Side-chain swaps in a minibinder for a Pyricularia oryzae protein

The target is a terpene synthase metal binding domain-containing protein from Pyricularia oryzae.

Target sequence: MKGHKFRGLKIPVVLAHDDIYRRLSEGAPSGVQRRFARAMELYALGVAQHVQDFTESGLPCPQEMLETRRLSVGVAPLYHLVEYAHSIRLPDEVFEDPAIQTLERLGADMVIIEGCPFNMLAACRMSGQSAQEAFDTVGALLEESYYEWEETMRQVPARGGDVERDVQRYIKGIQDVVQANITWSFRSKRYLGVHAPEVRRTKKFDVMTHPPYLDKDMAELR

Starting binder sequence: MSKSDYKIKIKKRAGFVVAELELRGDEEKIQKVFDLVADFLEEHGTDASEEELDDLEDELKEVL

This is the structural model for those sequences.
């Protein structure tokens, strides 16, 4: 396998060598192409906003971090690569469904919480929380995300036939993207904070750990 | 504080494999725990059985 050190979901690095946008344009159904292109556009806008926020203000509170990072975390383009890679065929109206959109957002939120926990913990600490309070806050955000996922799954409309099968395959794909980002974080030295600005300030830490962080500057683009 | 004061729990939530880890002390052992979890997730992903989750949990506890 050529490319970067992603070990779980082996999509980003291989596809980057092959001009992924051109390959999608030539081989994917038009709906997949449109969704991928839009997700890439929103990712680029989110990255630009995130850089601006660091320049103009300090570390946001945990809730603000979720809201500002949902685009820049970069999972949405990956969801549509899953459609292509697994030949998922869904009508556009599925992606307009509020329950599906909520699952997509929760996937982003889980990656932000689990992939950037030092940034989340640092925000809690800078707001005045003790170390234990900060861990409890981050844990509660994750638990809330799991509960909302379970509730939202009950709200997904049943569709029948091949469309229902492919809806469930898409939802599984969201889960796989989230899980692969977490797996990669366990391998990465990013948990130890060598790449994130806030983590570099806290490199001397007791390892009371949840799954490791992702370095948002590098890993998510690939 | 005692180095035996740790928490390890591997479970499924909402279709995800979740590792709840509270580890203190020996950095080398902590890194080995992380490597074992990563190896497991690479092999099984979200498709792990309950037996496989229990086996991982037991293996992690033996590292510590």
């Amino acid at each position: 396998m050529k490319g970067h050190k992603f070990r779980g979901l082996k999509i980003p690095v291989v596809l980057a060598h092959d001009d992924i946008y051109r390959r999608l344009s030539e081989g994917a159904p038009s709906g997949v192409q449109r969704r991928f292109a839009r997700a890439m556009e929103l990712y680029a806008l989110g990255v630009a906003q995130h850089v601006q926020d660091f320049t103009e203000s300090g570390l946001p509170c945990p809730q603000e971090m979720l809201e500002t990072r949902r685009l820049s975390v970069g999972v949405a383009p990956l969801y549509h690569l899953v459609e292509y890679a697994h030949s998922i065929r869904l009508p556009d109206e599925v992606f307009e469904d509020p329950a599906i959109q909520t699952l997509e957002r929760l996937g982003a939120d889980m990656v932000i919480i689990e992939g950037c926990p030092f940034n989340m913990l640092a925000a809690c600490r800078m707001s005045g929380q003790s170390a234990q309070e900060a861990f409890d806050t981050v844990g509660a955000l994750l638990e809330e995300s799991y509960y909302e996922w379970e509730e939202t799954m009950r709200q997904v409309p049943a569709r029948g036939g091949d469309v229902e099968r492919d809806v469930q395959r898409y939802i599984k794909g969201i889960q796989d993207v989230v899980q692969a980002n977490i797996t990669w974080s366990f391998r990465s030295k990013r948990y130890l904070g060598v790449h994130a600005p806030e983590v570099r300030r806290t490199k001397k830490f007791d390892v009371m750990t949840h799954p490791p962080y992702l370095d948002k500057d590098m890993a998510e683009l690939r | 504080m005692s180095k035996s004061d740790y928490k390890i729990k591997i479970k499924k939530r909402a279709g995800f494999v979740v590792a709840e880890l509270e580890l203190r002390g020996d950095e080398e052992k902590i890194q080995k725990v992380f490597d074992l979890v990563a190896d497991f997730l690479e092999e099984h992903g979200t498709d792990a059985s309950e037996e496989e989750l229990d086996d991982l949990e037991d293996e992690l506890k033996e590292v510590l």

The structures and effects described here are computed predictions, and none has been checked by measurement.

The first design makes two swaps in the binder's second strand, A19V and E20I. For binding to the target, the pair is predicted to be beneficial. Glu20 sits near the like-charged target Glu143, and isoleucine removes that presumed repulsion. The binder repositions, with Ile20 against target His210 and Asp215. Val19 rests on target Phe186 and forms backbone hydrogen bonds to Thr209 and His210, where alanine has no lasting contact. Either swap could be responsible, and both enter the working design.

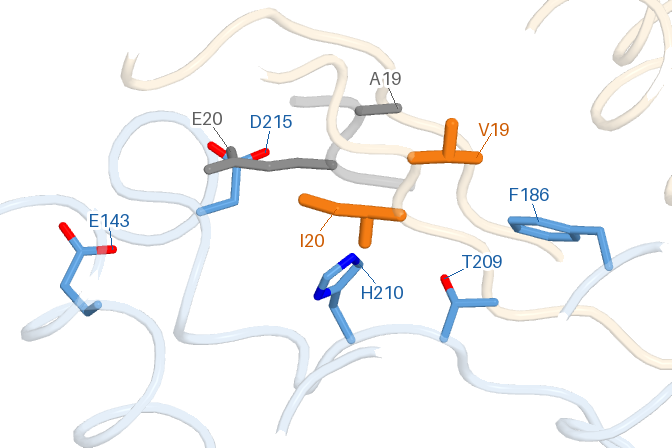
A19V and E20I are shown with old side chains in gray, new ones in orange, and target residues including Glu143, Phe186 and His210 in blue. Only one of the repeated predictions is pictured each time, with dashes for its possible hydrogen bonds; the text counts only contacts that most of the models share.

Next come Q31E and F34H, in the binder's first helix. Together they are likely a setback. Glu31 turns a hydrogen bond with target Lys189 into a salt bridge, but the smaller, more polar His34 gives up target Leu192 and Val207, keeping Phe186 and reaching Phe205. The binder moves, and its Lys9 loses a salt bridge to target Asp217. These losses may outweigh the new charge pair, and the working design stands.

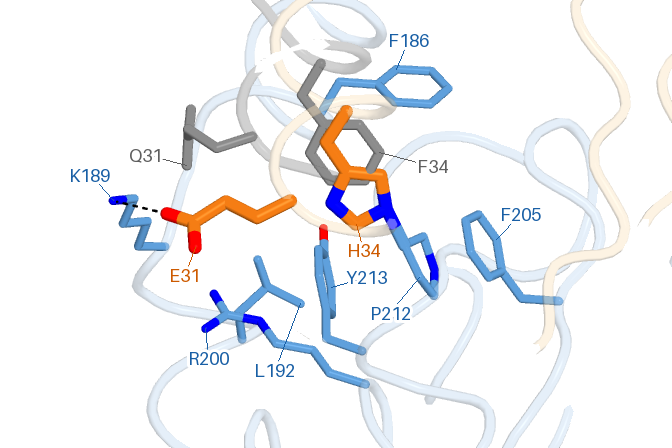
Q31E and F34H are shown near target Phe186, Lys189, Leu192 and Phe205.

Another design combines Q31E and F34H with the loop swap T46I. Its affinity is estimated to be lower than that of the working design. Isoleucine still touches target Lys172, Gln175 and Gln179, but lacks the hydroxyl with which threonine can hydrogen bond to Lys172 and Asp176. The binder shifts, Glu31 and His34 lean on target Arg190, and Val19 leaves target Phe186. Adding T46I does not rescue the pair, so all three are dropped.

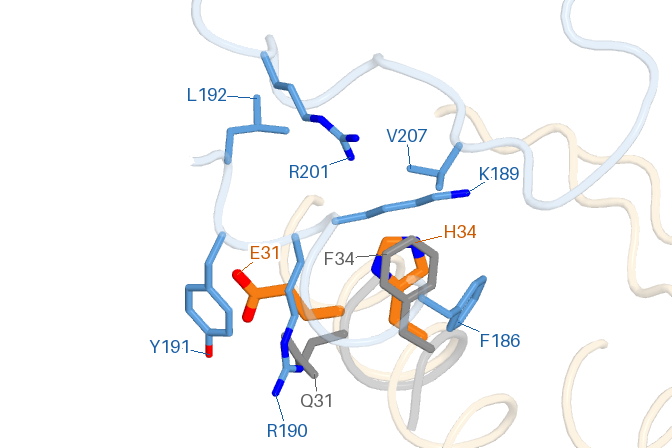
Q31E and F34H are shown with target Phe186, Lys189 and Arg190.

Now take R13L in the first strand, with E27D and A38S in the first helix. Judged against the working design, they confer greatly diminished predicted binding. No reliable placement emerges, so only the old contacts offer clues. Binder Arg13 forms salt bridges with target Glu143 and Glu150, which leucine cannot do. Binder Glu27 pairs with target Lys189, and Ala38 lies against target Arg187. Losing the arginine is a plausible cause, though not an isolated one, and none of the swaps is kept.

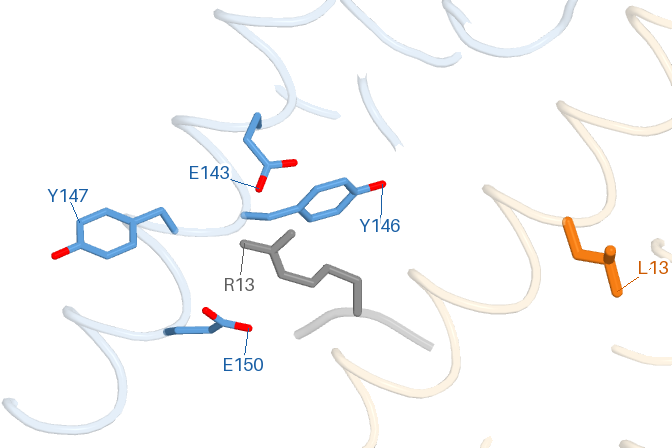
R13L is laid onto the working design's pose, beside target Glu143, Tyr146 and Glu150.

The loop swap G25A is then paired with Q31E. The prediction places this design above the working design. Ala25 keeps glycine's backbone hydrogen bond to target Phe205, and its methyl group may steady the loop. Glu31 rests against target Lys189 instead of hydrogen bonding to it. Binder Asp26 gains a salt bridge to target Lys204, while binder Glu27 loses its own to Lys189. Both swaps are carried forward, with the credit undivided.

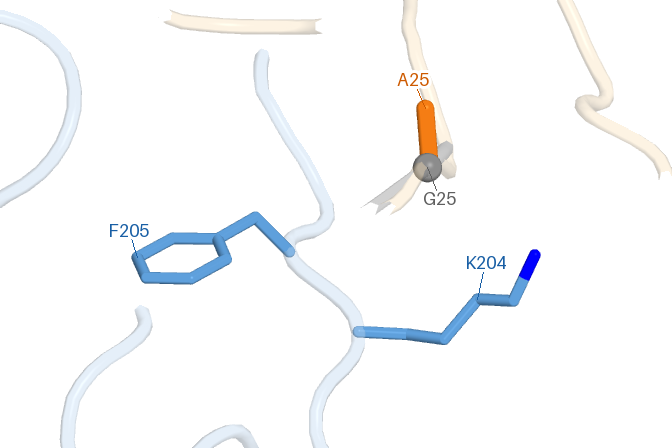
G25A is shown beside target Lys204 and Phe205.

The combination of F34H, V37I and T46I probably impairs binding severely. Binder Phe34 nestles among target Phe186, Lys189, Tyr191, Leu192 and Val207, whereas histidine retains only Phe186. Ile37 touches that same ring, as valine does, and Ile46 again forfeits threonine's hydrogen bonds. The binder also shifts, pulling Val19 off target Phe186. Thinner packing in this region may explain the drop, and the design is discarded.

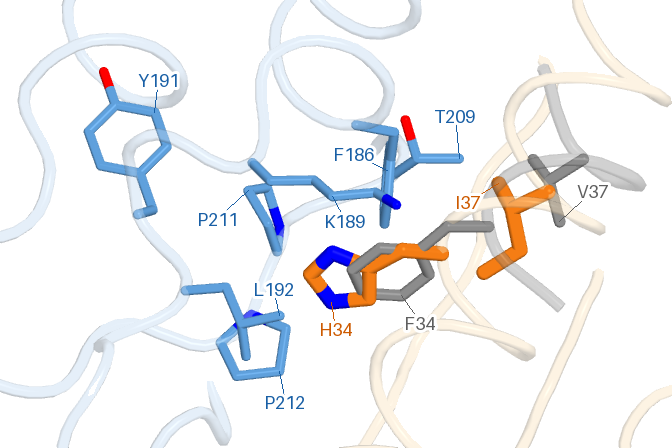
F34H and V37I are shown near target Phe186, Tyr191 and Leu192.

The next design joins F34H to the strand swaps K11T and E22D. For binding to the target, this set is expected to be beneficial. Locally that is surprising, since Thr11 gives up lysine's salt bridge to target Asp217 and His34 again holds only Phe186. But the binder settles differently: position 22 moves from target Met208 to Leu121 and Phe135, and binder Lys7 meets target Gln132 and Phe135. The gain may come from this new seating, which shows how much a swap's fate can depend on its companions. All three join the working design.

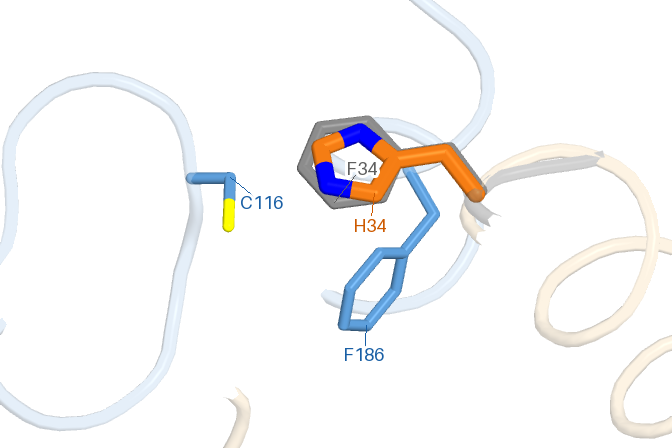
F34H is shown near target Cys116 and Phe186, with the old binder laid onto the new pose.

L21W and R24F put aromatic rings on the second strand. They are likely a major setback. Trp21 lies on target Phe186, as leucine does, so its bulk finds no new partner. Phe24 escapes arginine's like-charge encounter with target Arg125 and rests against that residue, but sacrifices a salt bridge to target Asp217. That bridge may be worth more than the relief, and neither swap is retained.

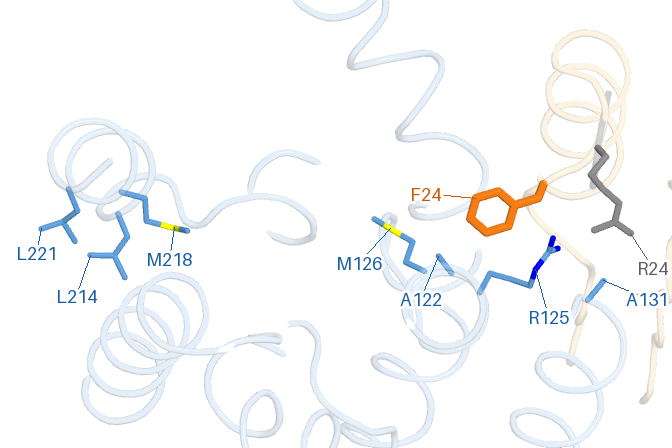
R24F is shown among target Arg125, Met218 and Leu221.

With A25G in the loop and E27S in the first helix, affinity is estimated to fall below that of the working design. Ala25 only grazes target Met218, glycine loses even that, and neither residue at position 27 holds a contact. Binder Lys3 and Arg24 also stop packing against target Leu221 and Asp217, respectively. A more flexible loop could be the cause, but the direct contacts explain little. The working design is unchanged.

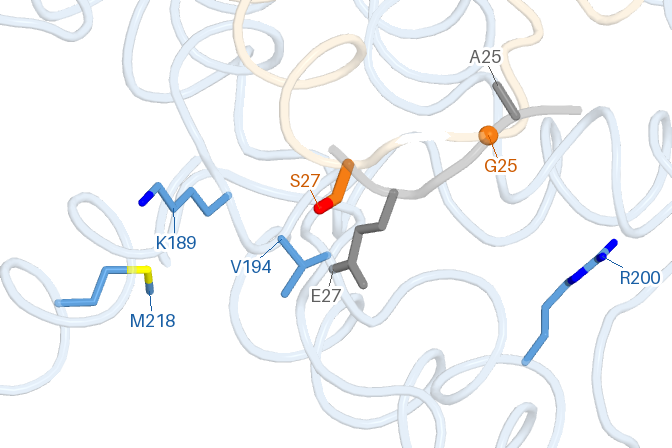
A25G and E27S are shown with target Lys189, Arg200 and Met218.

E27D and E31D shorten two acidic side chains in the first helix. Judged against the working design, they confer essentially no change in predicted binding. Position 27 still has no steady partner, and position 31 still just brushes target Lys189. Side-chain length seems to matter little at this margin of the interface, and the glutamates stay.

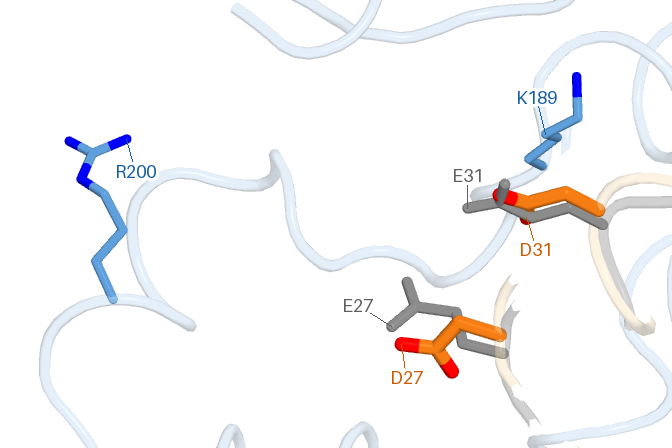
E27D and E31D are shown near target Lys189 and Arg200.

R24F returns, this time with A14G in the loop between the strands. The prediction places this design far below the working design. Gly14 makes backbone hydrogen bonds to target Glu150 and Gln175, but loses alanine's packing against Tyr146 and Glu150. Phe24 touches target Asp217 and Leu221 without forming a salt bridge. Two large drops with R24F point to the arginine's value, although the swap is never tested alone. Ala14 and Arg24 remain.

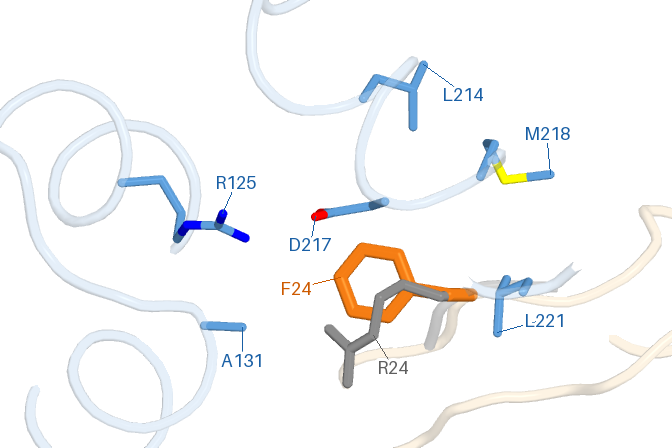
R24F is shown beside target Arg125, Asp217 and Leu221.

Pairing the strand swaps R13L and D22Y probably impairs binding greatly. The binder finds no dependable position on the target. Tyrosine may be too large for the place Asp22 occupies against target Leu121 and Phe135. However, both designs with Leu13 lack a reliable pose, which casts suspicion on the lost salt bridges to target Glu143 and Glu150. Neither swap is adopted.

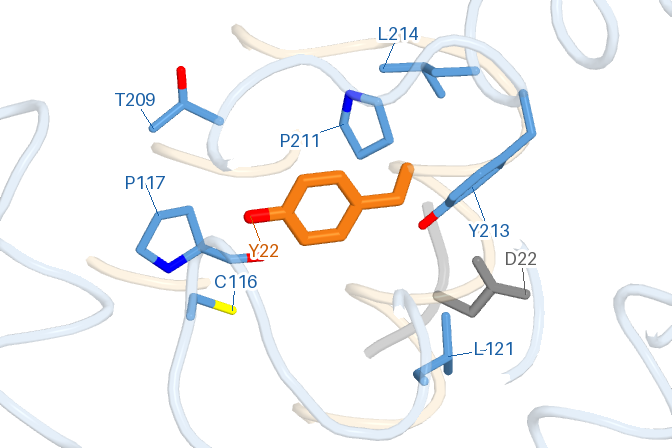
D22Y is laid onto the working design's pose, near target Pro117, Leu121 and Leu214.

H34F restores the original ring in the first helix, alongside D35E. For binding to the target, the pair is predicted to be strongly detrimental. Phe34 reaches only target Phe186, as histidine does, without recovering its earlier nonpolar neighbors. Binder Asp35 forms a salt bridge with target Arg187, but the longer glutamate finds no stable partner. Keeping a charge evidently need not preserve its pairing, and that loss may contribute. His34 and Asp35 stay.

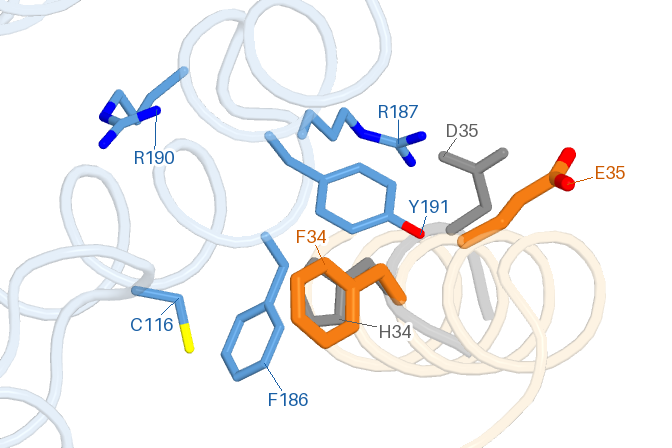
H34F and D35E are shown with target Phe186, Arg187 and Arg190.

I20L and L21E alter neighbors on the second strand. They are likely a large setback. Leu20 keeps isoleucine's contacts with target Phe135, Val138 and Leu142 and adds Glu114. Glu21 gains a salt bridge to target Lys189, but puts a charge against Phe186, where leucine offers a nonpolar surface. Shielding that charge from water may cost more than the bridge returns, so the added contacts can mislead. Both swaps are left behind.

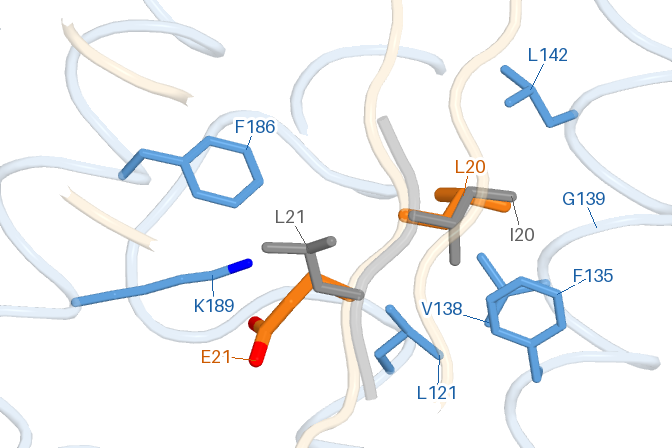
I20L and L21E are shown among target Phe135, Leu142, Phe186 and Lys189.

The design with K9Q in the first strand and T46I in the loop has an estimated affinity higher than that of the working design. Gln9 keeps lysine's contact with target Phe135, and a neutral side chain may suit that ring's surroundings. In this pose Thr46 makes no hydrogen bonds to the target, so isoleucine can keep the contact with Gln179 without the earlier sacrifice. Binder Thr11 also gains a hydrogen bond to target Tyr146. Both swaps are kept, though their separate effects are unknown.

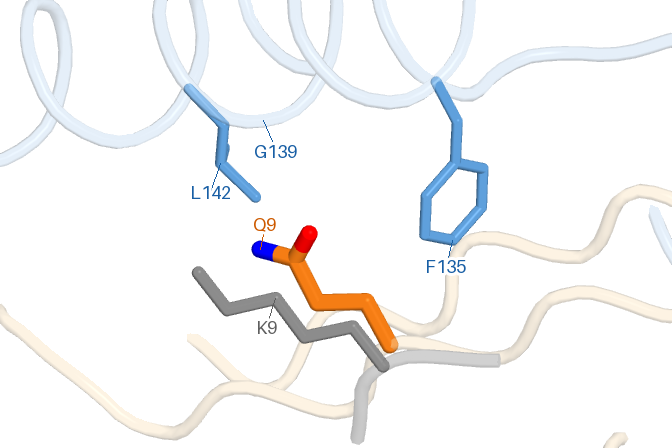
K9Q is shown beside target Phe135, Gly139 and Leu142.

This is the best design overall, predicted to bind far better than the start and with a confidently modelled interface. It carries K9Q, K11T, A19V, E20I, E22D, G25A, Q31E, F34H and T46I.

Final binder sequence: MSKSDYKIQITKRAGFVVVILDLRADEEKIEKVHDLVADFLEEHGIDASEEELDDLEDELKEVL

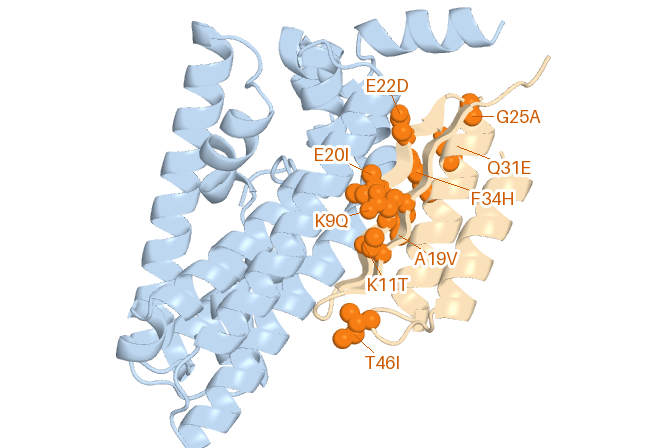
The final complex has the target in pale blue, the binder in pale orange, and side chains that differ from the start as orange spheres.

The predictions favor a binder whose second strand presents nonpolar side chains to the target. Binder Phe16, never varied here, lies among target Met110, Tyr146, Trp149 and Val178. Binder Val18 covers target Leu142, and Ile20 covers Phe135 and Val138. Binder Val19, Leu21, His34, Val37 and Leu41 gather around target Phe186. Toward the edges, the favored design has small residues at 14, 22 and 25, neutral polar ones at 9 and 11, and isoleucine at 46.

They also favor well-placed charges: binder Arg13 against target Glu143 and Glu150, Arg24 against target Asp217, and Asp35, Asp39 and Glu42 against target Arg187. They argue against nonpolar replacements for either arginine, a charge or a bulky ring at 21, and a longer acid at 35. Because every swap is made in company, these preferences are inferences, and those at 34 and 46 appear to depend on how the binder is seated.